# Side-chain replacements in a minibinder for a bacterial LytTR-type domain

The target is a bacterial HTH LytTR-type domain-containing protein.

Target sequence: MEYIESISDPRIFFRINRQMLINRNAVITIQPYFNRKVILELKVNSEEKAIVSRLKVSLFKEWLERK

Starting minibinder sequence: SNSGARVEVTIPPVDSLEELEDRALAIIIAAKKLGINAVINIERKKKGKKGKKFSASDLIDVIEKLGEYIPNLPERVKIIRFSDDYYRLEITAQ

All structures and binding effects described here are predicted by computation, and none was measured in an experiment.

1. The starting design is the first template, the best design so far against which each step is compared. The replacement is R to L at position 81, in the binder's third strand. The template has no reliable placement on the target, so R81 has no assignable partners. The predicted effect is negative. The variant also lacks a dependable pose, leaving no contacts to explain the result.

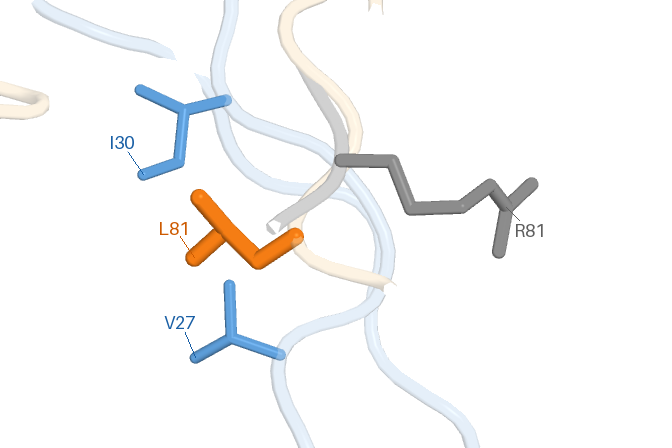
R to L at position 81 near target V27 and I30, with the old side chain gray, the new one orange and target residues blue. Only one of the repeated predictions is pictured each time, with dashes for its possible hydrogen bonds; the description keeps to bonds found in a majority of the models.

2. Two replacements come together: E to V at position 75, in a loop, and K to E at position 78, in the third strand. Neither old residue has a defined contact. The pair is predicted to be damaging. The binder's placement stays uncertain, and the two effects cannot be separated.

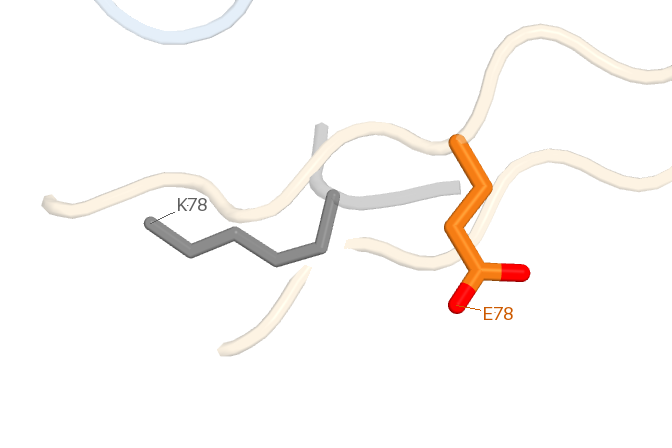
K to E at position 78, with no target residue close enough to draw.

3. This step changes I to L at position 79, another third-strand residue with no assignable partner. The replacement is predicted to be tolerated, with essentially no change. L79 rests against target I30 and forms a backbone hydrogen bond with it, but this brings no clear advantage, and the template is kept.

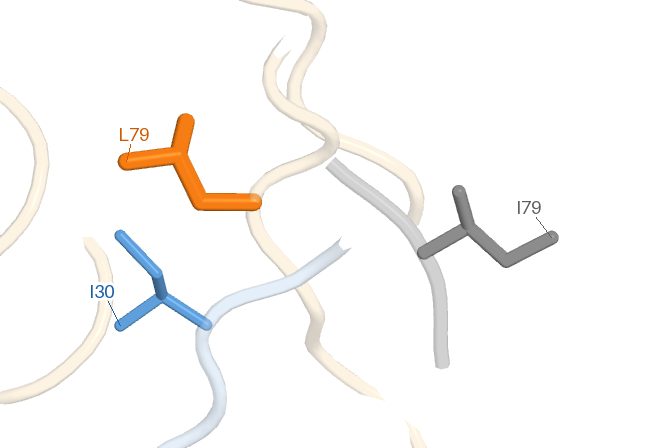
I to L at position 79, beside target I30.

4. R to Q at position 81 is paired with E to R at position 90, in the fourth strand. Neither original side chain has an established target contact. Together they have a negative predicted effect. No credible pose emerges, so the structure offers no reason.

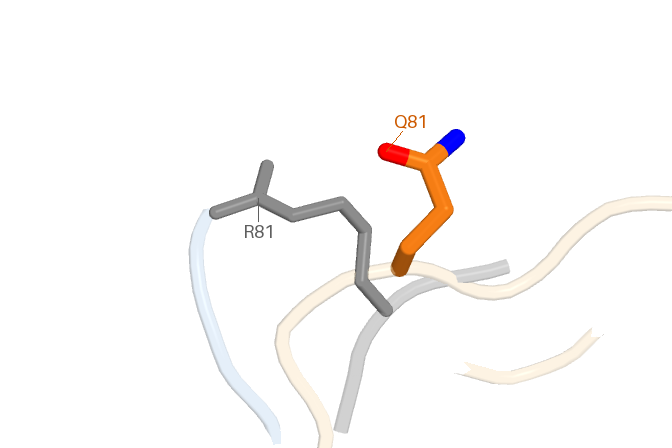
R to Q at position 81, with no target residue within drawing range.

5. The third strand receives K to L at position 78 and F to M at position 82, again at sites without defined partners. This combination is predicted to be advantageous, and it becomes the template. The binder now has a credible pose. L78 lies against target N25 and A26 and makes a backbone hydrogen bond with N23. M82 contacts target R15, Q19 and L21 and bonds to the Q19 backbone. The pattern suggests that the strand pairs edge-on with the target, steadied by nonpolar side chains, though neither replacement can be credited alone.

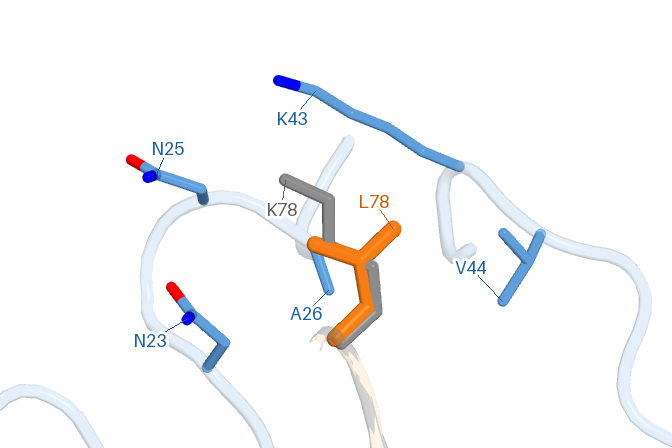
K to L at position 78, among target N23, N25, A26, K43 and V44.

6. The replacement is M to L at position 82, where methionine touches target R15, Q19 and L21 and shares a backbone bond with Q19. The predicted effect is strongly negative. The variant has no reliable pose. Since both residues are hydrophobic, shape is the likely issue: a slender, flexible methionine may fit where a branched leucine cannot.

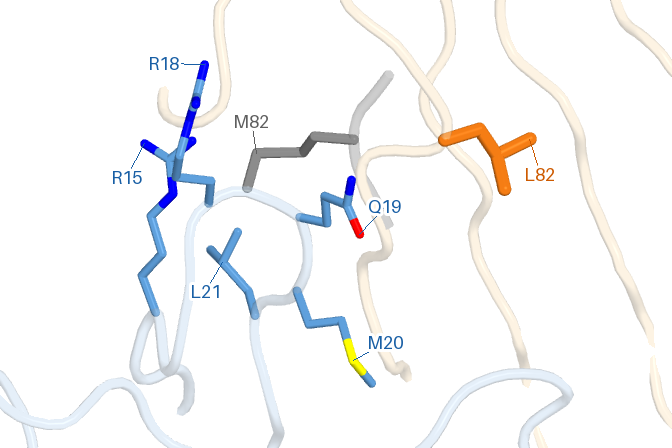
M to L at position 82, with target R15, R18, Q19, M20 and L21.

7. I to R at position 60, in the second helix, accompanies I to W at position 80, in the third strand. Both isoleucines lean on target F13, and I80 also makes a backbone bond with target L21. The pair is predicted to be severely damaging. The binder can no longer be placed with confidence. A charge beside the phenylalanine ring, a bulky tryptophan in the paired strand, or both could be responsible.

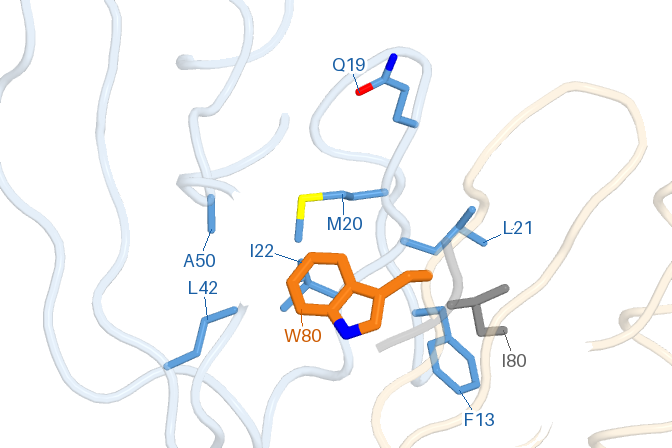
I to W at position 80, with target residues including F13, M20, L21 and I22.

8. This step combines I to R at position 63, in the second helix, with T to W at position 92, in a loop. I63 only grazes target F13, and T92 just brushes target V44. A large negative effect is predicted. No dependable pose remains. Even lightly touching positions may have little room for charge or bulk, although either replacement could account for the loss.

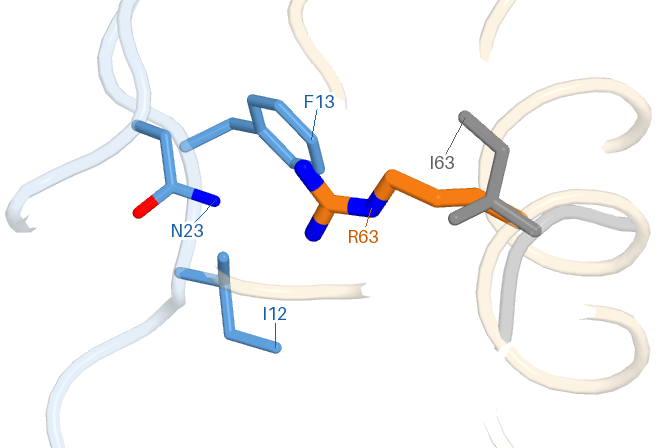
I to R at position 63, near target I12, F13 and N23.

9. The two isoleucines that rest on target F13 change again, with I to W at position 60 and I to L at position 80, the residue bonded to the target L21 backbone. These replacements are predicted to be highly damaging. The pose becomes unreliable even though both new residues are hydrophobic, which suggests that size or branching matters at one or both sites.

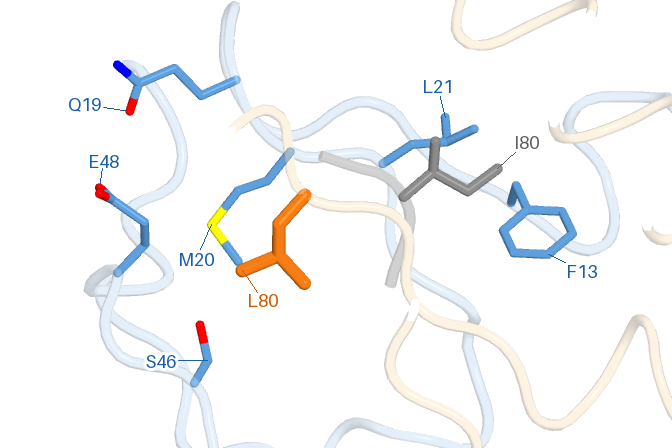
I to L at position 80, with target F13, Q19, M20, L21, S46 and E48.

10. A single replacement, I to M at position 60, alters a helix residue that sits against target F13. Its predicted effect is negative. M60 touches both F13 and L21, but the binder shifts. Binder A56, E75 and L78 gain contacts with target L21, N25 and M20, respectively. Meanwhile, binder P74 and V77 lose their backbone hydrogen bonds to target N23, and V77 leaves F13. The new contacts apparently do not make up for loosening this loop.

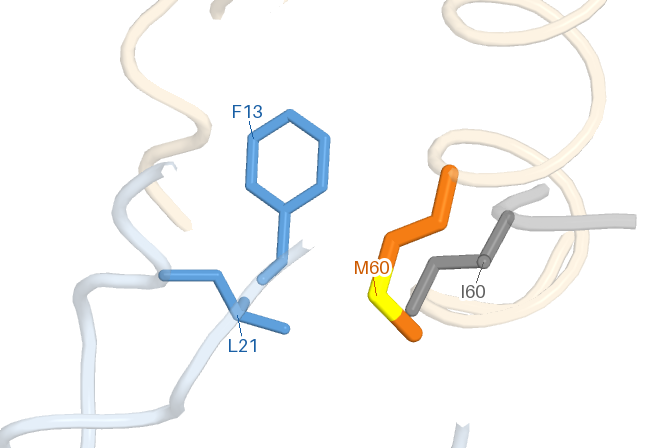
I to M at position 60, beside target F13 and L21.

11. I to M at position 60 is now joined by I to V at position 79. In the template, I60 contacts target F13, while I79 nestles against target I22, L42 and V44. The combination is predicted to be damaging. M60 touches target S8 and F13, V79 retains only V44, and binder M82 no longer packs against target Q19. Given step 10, methionine is a plausible cause, but this pair does not reveal what valine does alone.

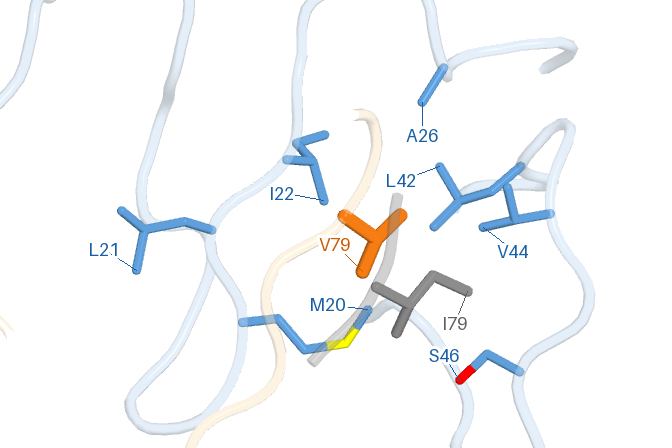
I to V at position 79, with target residues including I22, L42 and V44.

12. I to V at position 79 is made by itself, trimming one carbon from the side chain that meets target I22, L42 and V44. The predicted effect is positive, and V79 enters the template. Only the V44 contact remains, so the contacts do not explain the gain. Perhaps the smaller residue, which still suits a strand, lets the binder settle more comfortably. The result also points to M60 as the liability in step 11.

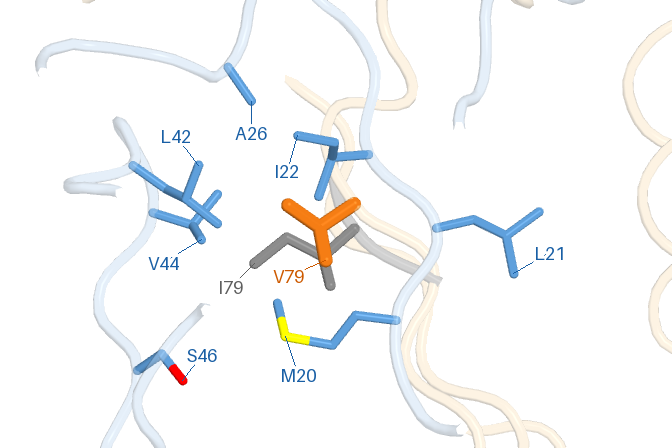
I to V at position 79, with target M20, L21, I22, A26, L42, V44 and S46.

13. The replacement is I to L at position 60, which in the current template lies against target L21. It is predicted to be damaging. L60 reaches both F13 and L21 on the target, so lost contact at this position is not the explanation. As methionine also fares worse, the site may prefer isoleucine's branching close to the backbone.

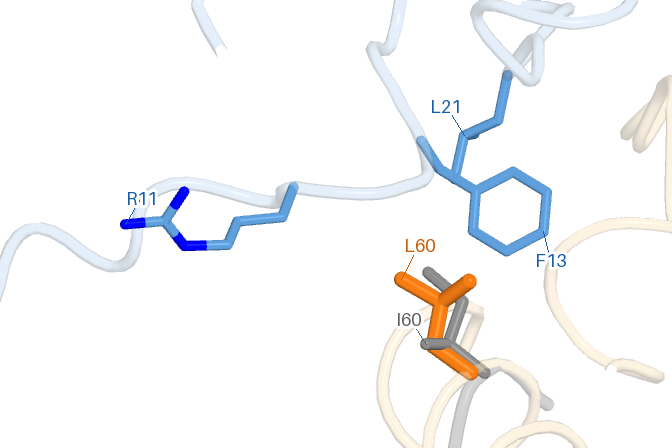
I to L at position 60, near target R11, F13 and L21.

14. E to K at position 64, in the second helix, comes with E to D at position 75, in the following loop. E64 makes only glancing contact with target R11, and E75 forms backbone hydrogen bonds to target N23 and N25. The pair is predicted to be advantageous, and both replacements are carried forward. K64 rests on target I12, while D75 keeps only the bond to N25. Lysine's long hydrocarbon stem may cover I12 usefully, or the shorter aspartate may suit the loop. Their contributions are not separated.

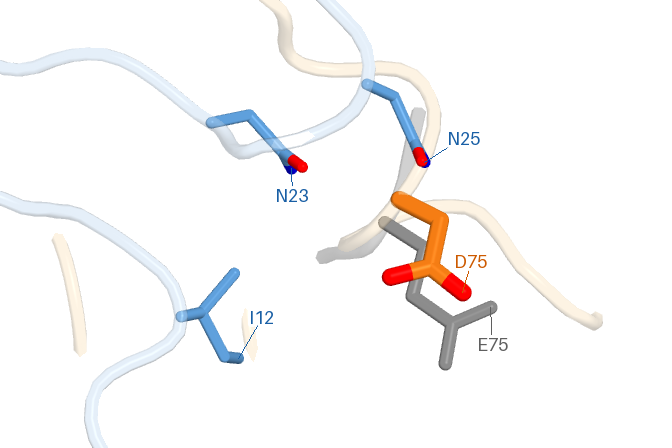
E to D at position 75, with target I12, N23 and N25.

15. This step pairs D to S at position 75 with R to K at position 81. D75 has a backbone hydrogen bond to target N25, and R81 forms a hydrogen bond with target S46 and a salt bridge with target E48. The predicted effect is sharply negative. S75 keeps its bond, and K81 still bonds to S46 and now touches target M20, but the salt bridge is gone. Binder K64 and V79 also lose their hold on target I12 and V44. Arginine's longer reach and broad charged tip may be needed to engage both partners, though serine could share the blame.

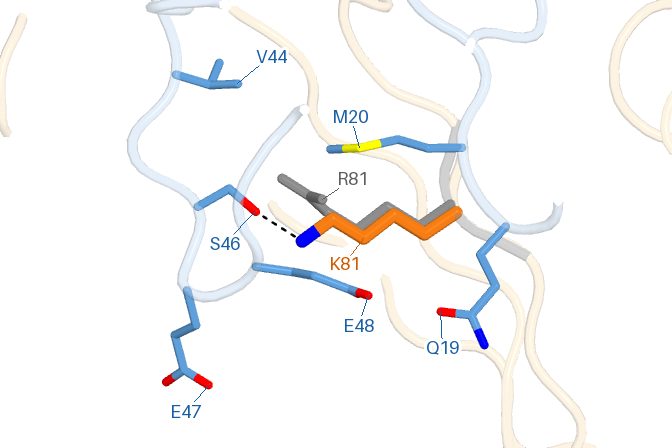
R to K at position 81, with target residues including M20, V44, S46 and E48.

16. I to D at position 63 is combined with E to V at position 90. I63 sits against target F13, and E90, in the fourth strand, against target V44. The pair is predicted to be very damaging. The variant has no trustworthy pose. Burying an acidic group beside F13 is a likely cost, in keeping with the charged replacement in step 8, but neither step isolates position 63.

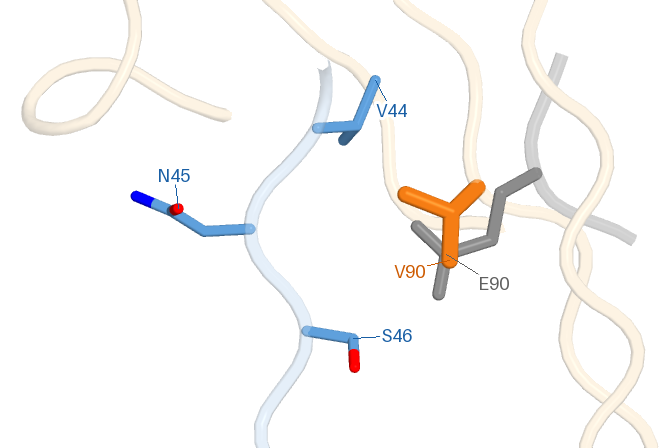
E to V at position 90, near target V44, N45 and S46.

The best design overall is the template from step 14. It carries E to K at position 64, E to D at position 75, K to L at position 78, I to V at position 79 and F to M at position 82. It is predicted to be far better than the starting design, with a confidently modelled interface.

Final sequence: SNSGARVEVTIPPVDSLEELEDRALAIIIAAKKLGINAVINIERKKKGKKGKKFSASDLIDVIKKLGEYIPNLPDRVLVIRMSDDYYRLEITAQ

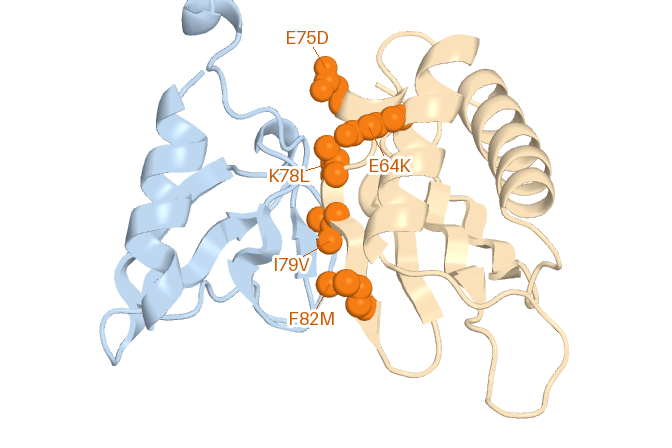
The whole final complex, with the target pale blue, the binder pale orange and side chains that differ from the start as orange spheres.

For this target, the predictions favor a binder strand that pairs along the backbone, with binder L78, I80 and M82 bonding to target N23, L21 and Q19. The preceding loop extends this grip, with binder P74 and V77 bonded to target N23 and binder D75 to target N25. Along the strand, flexible methionine is preferred over leucine at position 82, and compact valine over isoleucine at position 79, where it joins binder E90 against target V44. Leucine at position 78 and arginine at position 81, which reaches target S46 and E48, also appear well suited, although the support in this pose comes from paired replacements.

The predictions also favor closely fitting aliphatic side chains around target F13, supplied by binder I60, I63, V77 and I80, with binder K64 and P74 covering the neighboring target I12. Isoleucine is the best residue tried at position 60. The modelled results argue against putting charge or bulk around F13, giving up the salt bridge to E48, or assuming that similar hydrophobic residues are interchangeable.